# Nanobody recognition of a helical face on a DUF1801 protein

A protein surface that mixes charged side chains with small nonpolar ones poses a chemical problem. A binder must cover the nonpolar patches while leaving each nearby charge access to water or to a suitable partner. The target here, a DUF1801 domain-containing protein from an Acidobacteriota bacterium (possibly one domain of a longer chain), presents such a surface, and the binder is a nanobody.

Target sequence: MATSSDFEAIFARLRSILAPHSVRLSVKADAPDHYCLEIPLSPKVNKGFPVGWVKIGRGYVSYHFMPVYMFPELRASISQKLRARMQGKSCFNFKVVDEDLFKELEQVTEKGFAIAKDAGYEP

Starting nanobody: QVQLVESGGGLVQAGGSLRLSCAASGFTGGPLYVAWYRQAPGKEREWVAAIALIYGSPKYADSVKGRFTISRDNAKNTVYLQMNSLKPEDTAVYYCYVVSGDGYWGQGTQVTVSA

Predicted structure:
């Protein structure tokens, strides 16, 4: 089993990508192993919608960002190297610190929130 | 600009001690996570010890528990790694890693433990 040692580093770093966006979103979870942002209710969003979260799992740290699923142009812009970490359509799994990938993921996250706001998903 | 400068490495005999320092500057707030990693020649980089400021007391890799102690001095914005009872297998370049918004690596300091 992979140890949890490197996972805390990865979690801390990936949480710091999401945390600045909490000013306009709801913090659904904020724990040592889980950080989750939700889009609050609005005319376009009729129940709480988890939009981004990071969680320490048994074998990896997973980063979930729903705009990657929701917006095909955002998904198409992801590099081959970052895409190799994807599981499904909106989840990225990491076992080691990789700052180049994390910097790209931050850019994807900023773009995704901007697109979501323009589409009326954020207040 | 954020800069991390490690120091305190060197050559020491097995059973000896060294204290590493990682001096941090340019942060706009306190770091959220600080850690030491090491990399021996021909091996992958290995996590050694960390302090997670969000929720944490110090944590250690099994290979160094009881021998190494991570600490920090918030006034000096410096992280330390006290290494006791050193073994030849502790020989590596030691890096600090700091999360403060971005993640930052230091340039590394060599530790060599002779038999």

Residues are numbered sequentially along each chain, not by an antibody scheme. All structures and binding effects are computed, and none is measured by experiment.

The site centres on a target helix carrying S5, D6, E8, A9, A12, R13, R15 and S16, flanked by the target's P32 on one side and its V97 and E99 on the other. The starting nanobody meets it with all three CDR loops and part of the framework. Each design below is made from the current lead, the best design so far, and compared with it. Substitutions are always in the binder and are carried forward only when a design becomes the lead.

1. Y55->M with V99->L ranks far lower than the starting nanobody. In the lead, Y55 of CDR2 rests against the target's P32, and V99 of CDR3 covers the target's A12 and R13. Both replacements remain hydrophobic, yet the complex has no reliable predicted arrangement. Shape may matter more than hydrophobicity here, although the fault cannot be assigned to either substitution.

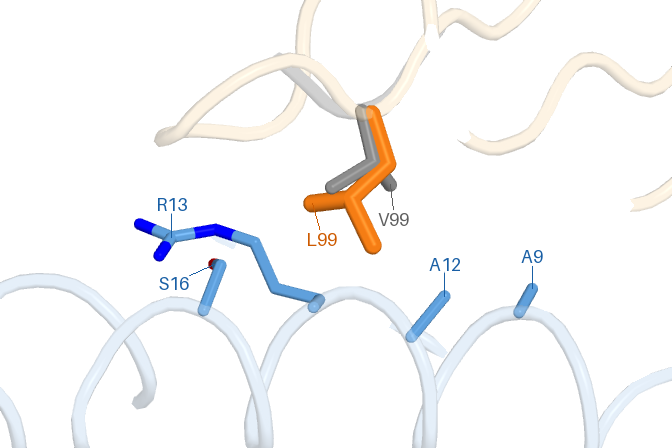
V99->L near target A9, A12, R13 and S16, with the old side chain gray, the new one orange and target residues blue, as in all close-ups. These views use one predicted model apiece and draw its polar contacts as dashes; the description keeps to bonds found in a majority of the models.

2. Y33->W with G103->S gives a much poorer predicted binder. The CDR1 tyrosine lies across the target's E8, A9 and A12, while the CDR3 glycine only grazes the target's R13, E99 and K103. Both substitutions add bulk close to the target, and crowding at either position could explain why no dependable pose emerges.

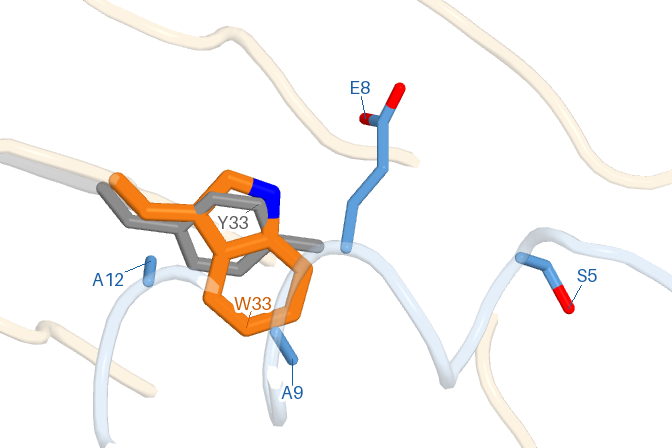
Y33->W beside target S5, E8, A9 and A12.

3. With Y55->R alone, predicted binding is sharply reduced. An aromatic ring makes a good partner for a proline such as the target's P32, whereas a flexible, charged arginine offers a less suitable surface. That is a plausible cost, but the model cannot place this variant with confidence.

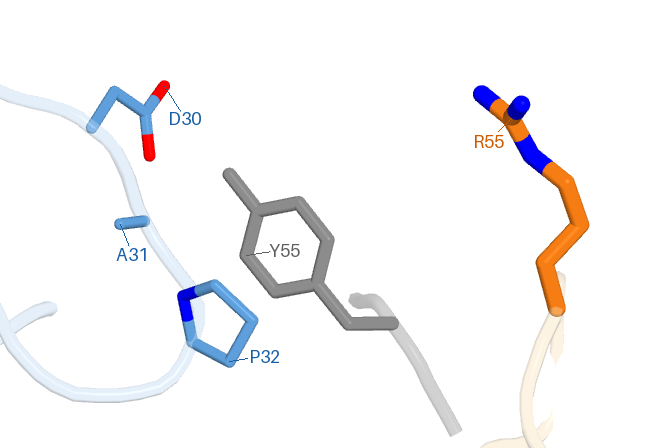
Y55->R beside target D30, A31 and P32.

4. For I54->F with Y97->F, the predicted effect is strongly negative. The lead's I54, in CDR2, leans on the target's R15. Its Y97, in CDR3, packs against the target's A9, V97 and E99 and hydrogen-bonds to that glutamate. The design enlarges the first side chain and removes the hydroxyl from the second. Its pose is uncertain, and the two effects cannot be separated.

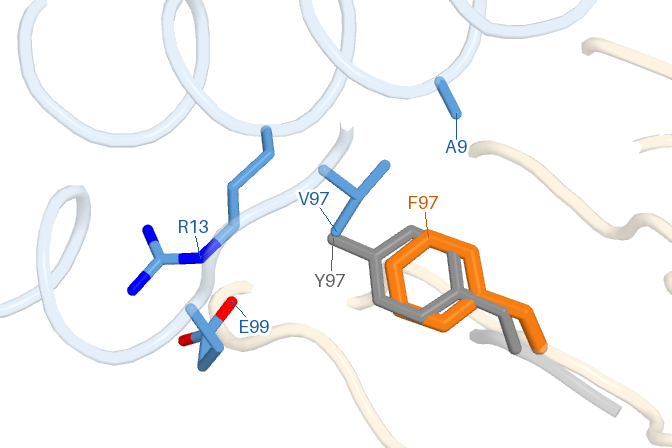
Y97->F beside target A9, R13, V97 and E99.

5. D102->L ranks far lower. The CDR3 aspartate forms a salt bridge with the target's R13, though it also sits near the like charge of the target's E106. Leucine brings a bulky nonpolar group into these charged surroundings, where it is probably a poor fit. No credible bound arrangement is found.

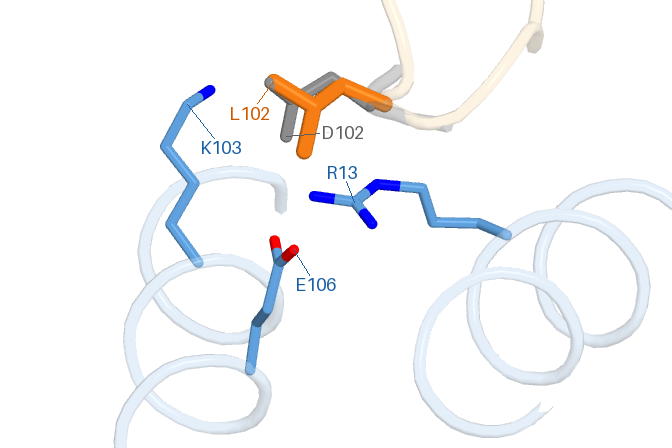
D102->L near target R13, K103 and E106.

6. After Y55->T, predicted binding is greatly reduced. Threonine keeps a hydroxyl but holds it close to the backbone, and it lacks the ring that meets the target's P32. The pose is again unreliable, so the loss of reach and flat surface is only a likely explanation.

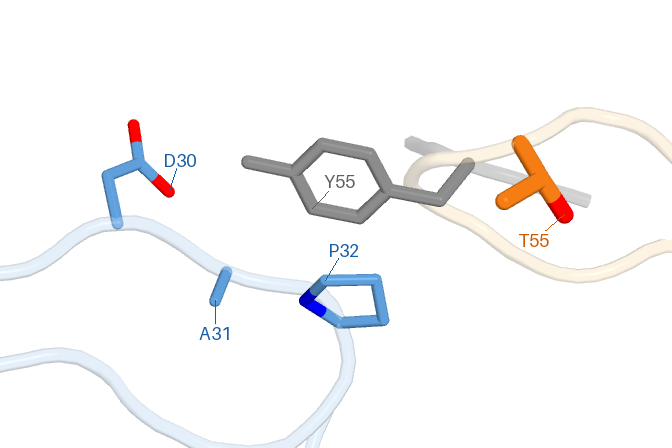
Y55->T beside target D30, A31 and P32.

7. A52->N gives a far better predicted binder and becomes the current lead. This CDR2 position only brushes the target's E8, before and after. The gain appears at the binder's Y55, which now packs against the target's R15 and hydrogen-bonds to the backbone of the target's A31. Asparagine often supports turns through local hydrogen bonds, so it may help the loop present the tyrosine.

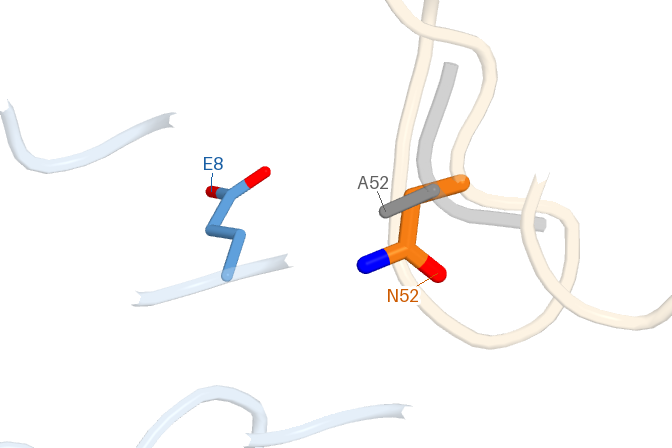
A52->N near target E8.

8. S100->A with D102->G ranks higher, and both CDR3 substitutions are carried forward. Position 100 makes no lasting target contact in either form. In the preceding lead, D102 pairs with the target's R13 and K103 but lies close to its acidic E99 and E106. Glycine gives up the salt bridges and barely reaches R13, and the binder's G101 loses its backbone hydrogen bonds to target R13 and S16. Relief of repulsion, without the bulk of leucine, may outweigh these losses, though A100 could also contribute.

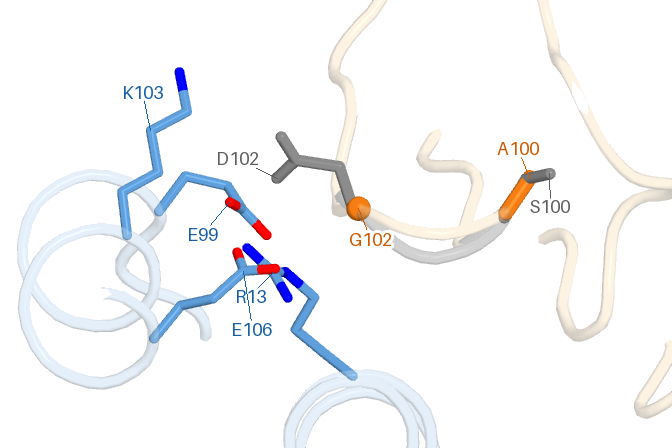
D102->G and S100->A, with target R13, E99, K103 and E106.

9. The predicted effect of Y33->P is large and negative. Proline removes the broad ring that covers the target's E8, A9 and A12, restricts the backbone and takes away an amide hydrogen. Either lost packing or a distorted CDR1 could account for the absence of a trustworthy pose.

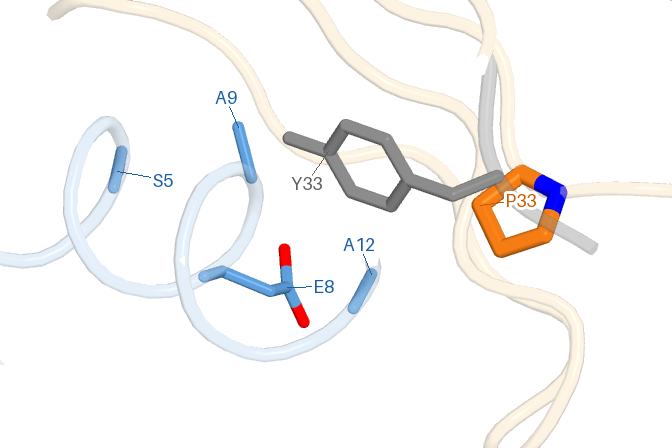
Y33->P beside target S5, E8, A9 and A12.

10. Y55->R with Y97->F ranks far lower. By now the lead's Y55 packs on the target's R15, A31 and P32 and hydrogen-bonds to R15, D30 and the A31 backbone. Arginine trades this network for a salt bridge to D30 and brings positive charge close to R15. The binder's F97 keeps contact with the target's V97 but loses A9 and E99. A new hydrogen bond from the binder's G103 backbone to E99 does not appear to make up for these combined losses.

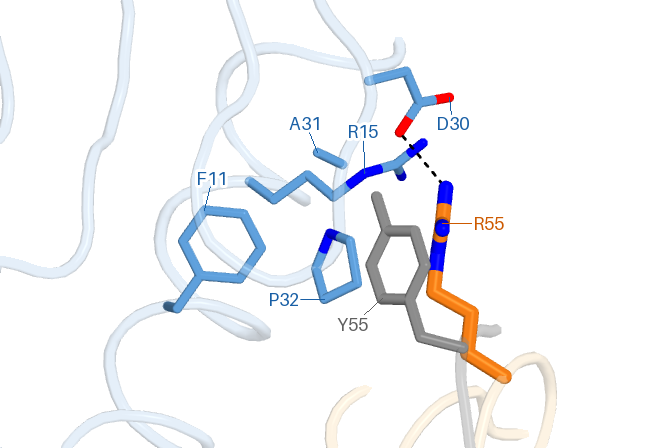
Y55->R among target F11, R15, D30, A31 and P32.

11. Y55->M with Y97->G is a much poorer predicted binder. Methionine cannot reproduce the tyrosine's hydrogen bonds around the target's R15 and D30, and glycine leaves no side chain to meet the target's A9, V97 and E99. With both flanks of the interface presumably weakened, the model finds no convincing placement.

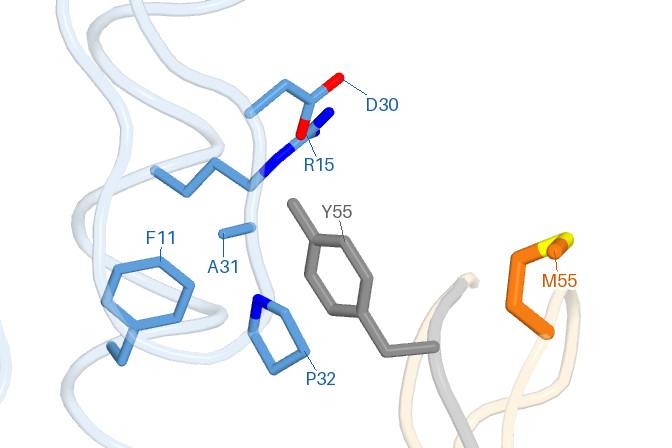
Y55->M among target F11, R15, D30, A31 and P32.

12. With Y33->V and V99->G, predicted binding is severely reduced. The two original side chains share the target's A12 and together cover the helix from E8 to R13. Small target residues leave room that the binder can fill, and shrinking both probably leaves a gap. The pose is too uncertain to confirm this.

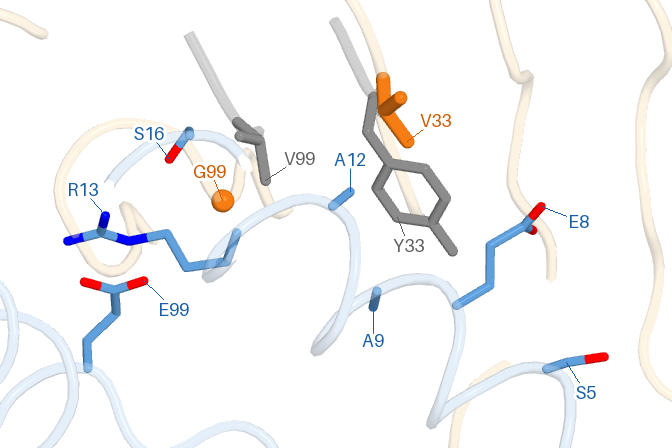
Y33->V and V99->G, with target S5, E8, A9, A12, R13, S16 and E99.

13. Y55->F with G102->D ranks lower. Phenylalanine still packs on the target's A31 and P32, but loses the hydrogen bonds and the contact with target R15. The restored aspartate regains its salt bridge to target R13, and the binder's G101 backbone again bonds to target R13 and S16, but the acid is back near target E99 and E106. The missing hydroxyl and the renewed repulsion may each contribute.

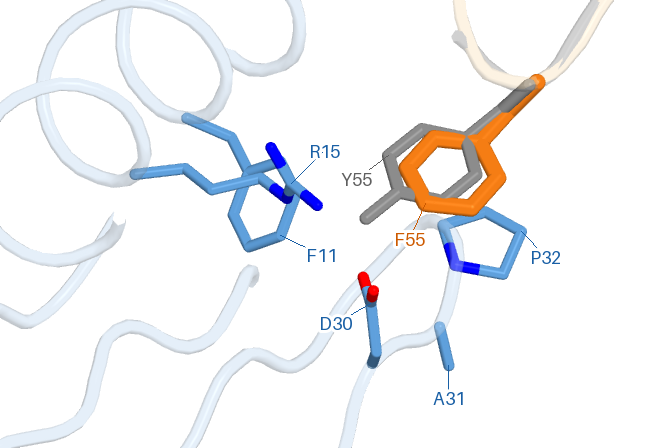
Y55->F among target F11, R15, D30, A31 and P32.

14. For L32->Q with V34->I, predicted binding is improved, and this design becomes the lead. Neither original CDR1 residue has a persistent target contact. Afterwards Q32 just reaches the target's S16, and I34 still makes none. The contacts do not explain the gain, although an indirect effect on the binder's intervening Y33 is conceivable.

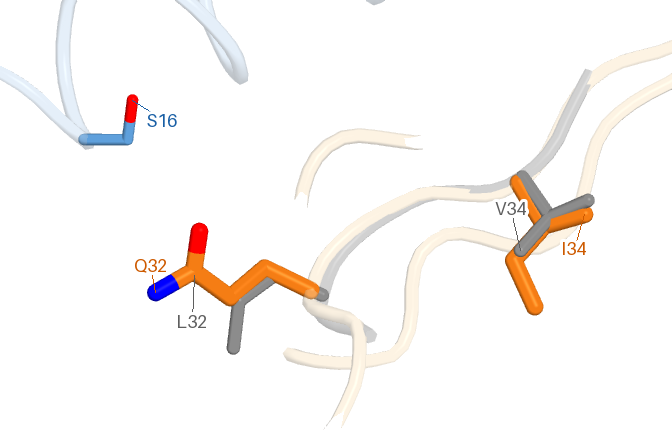
L32->Q and V34->I, with target S16.

15. G103->A gives a far poorer predicted binder. Where the CDR3 glycine only skims the target's R13 and E99, alanine packs against R13. However, the binder's Y97 loses both its packing and its hydrogen bond with target E99, and framework W105 loses the target's V97. One methyl group seems enough to displace this flank, through crowding or a change in backbone conformation.

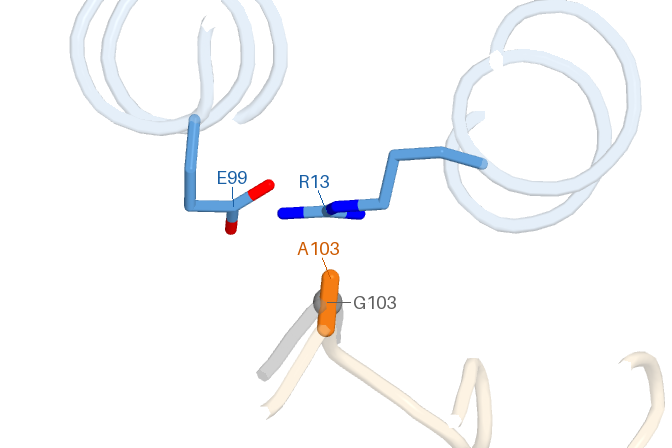
G103->A near target R13 and E99.

16. The predicted effect of Y33->F with G101->M is negative. Phenylalanine preserves the packing on the target's E8, A9 and A12. The lead's G101 has regained a backbone hydrogen bond to target S16, which methionine loses without making a stable contact of its own. The binder's I54 also leaves the target's R15. These changes point toward position 101, but the loss of the tyrosine hydroxyl is not tested separately.

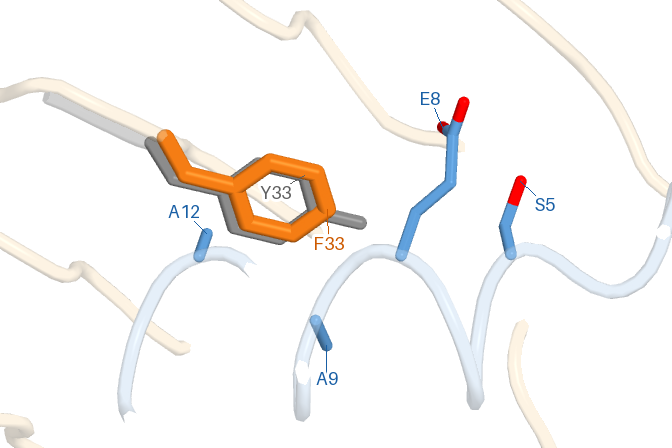
Y33->F beside target S5, E8, A9 and A12.

17. G30->S ranks far lower. This CDR1 glycine has no sustained contact with the target, yet the variant cannot be placed reliably. Contacts offer no explanation, though the loop may need a backbone conformation that glycine adopts more easily than serine.

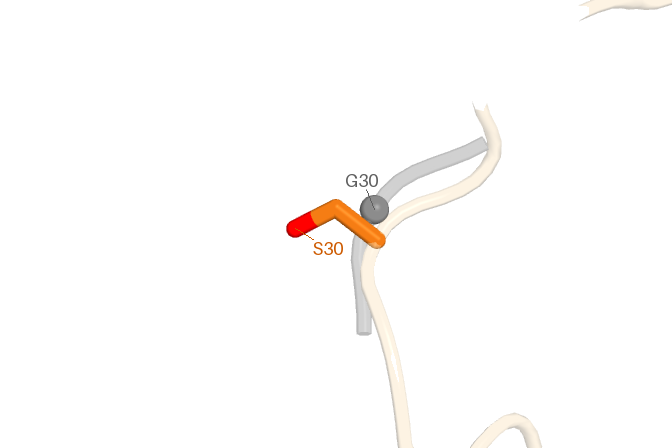
G30->S in the binder, with no target residue close enough to be drawn.

18. Y33->L with G101->Q is a poorer predicted binder. Leucine still covers the target's E8, A9 and A12. Glutamine loses the backbone hydrogen bond to target S16 and makes only glancing contact with target R13, S16 and E106. In CDR2, I54 and Y55 both lose their packing on target R15, and Y55 loses its bond to the target's A31 backbone. Either substitution could have shifted the binder along the helix.

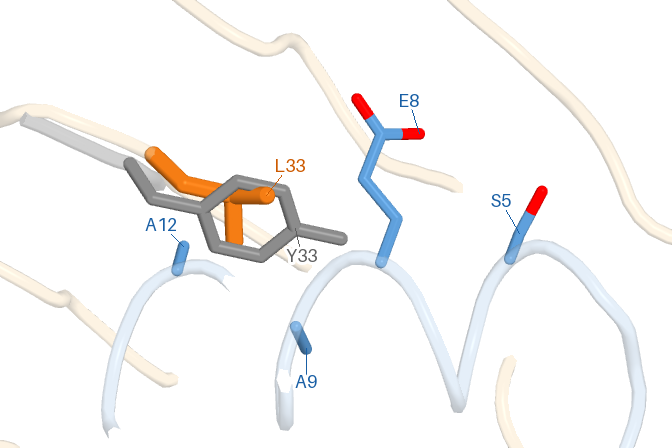
Y33->L beside target S5, E8, A9 and A12.

The best design overall is design 14, which carries L32->Q, V34->I, A52->N, S100->A and D102->G. It ranks far higher than the starting nanobody, and its interface is predicted with confidence.

Final nanobody: QVQLVESGGGLVQAGGSLRLSCAASGFTGGPQYIAWYRQAPGKEREWVAAINLIYGSPKYADSVKGRFTISRDNAKNTVYLQMNSLKPEDTAVYYCYVVAGGGYWGQGTQVTVSA

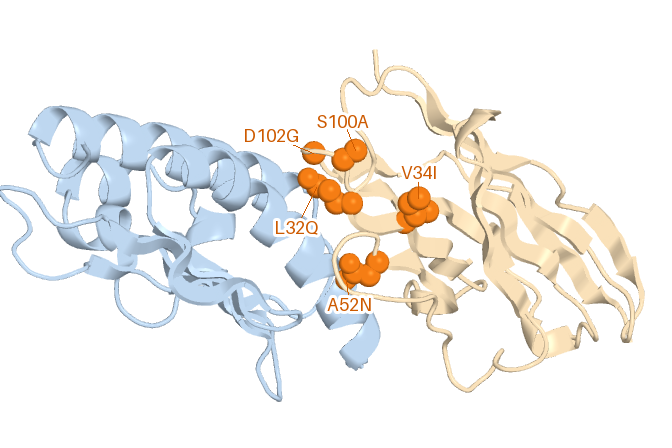
The final complex, with the target pale blue, the binder pale orange and the side chains that differ from the start as orange spheres.

The predictions favor a binder that covers the target helix with nonpolar surface and anchors both flanks with tyrosines. In the centre, the binder's Y33 and V99 cover target E8, A9, A12 and R13. On one flank, the binder's Y55 supplies both a ring and hydrogen bonds for target R15, D30, A31 and P32, with I54 also on R15. On the other, the binder's Y97 packs on target A9 and V97 and bonds to E99. Around them, the binder's Y37 hydrogen-bonds to target D6, W47 packs on target S5, and K59 pairs with target E8. The binder's W105 and R45 meet target V97 by packing and a hydrogen bond to its backbone, respectively.

Away from the main contacts, the predictions favor asparagine at binder position 52, the pairs Q32 with I34 and A100 with G102, and retention of glycine at 30, 103 and, less certainly, 101. They disfavor replacing the interface tyrosines, although Y97, like V99, is changed only alongside other residues. They also disfavor leucine at 102 and added bulk at 103. Charged substitutions call for caution, because a salt bridge to the target's R13 or D30 can bring a like charge close to a neighbouring residue.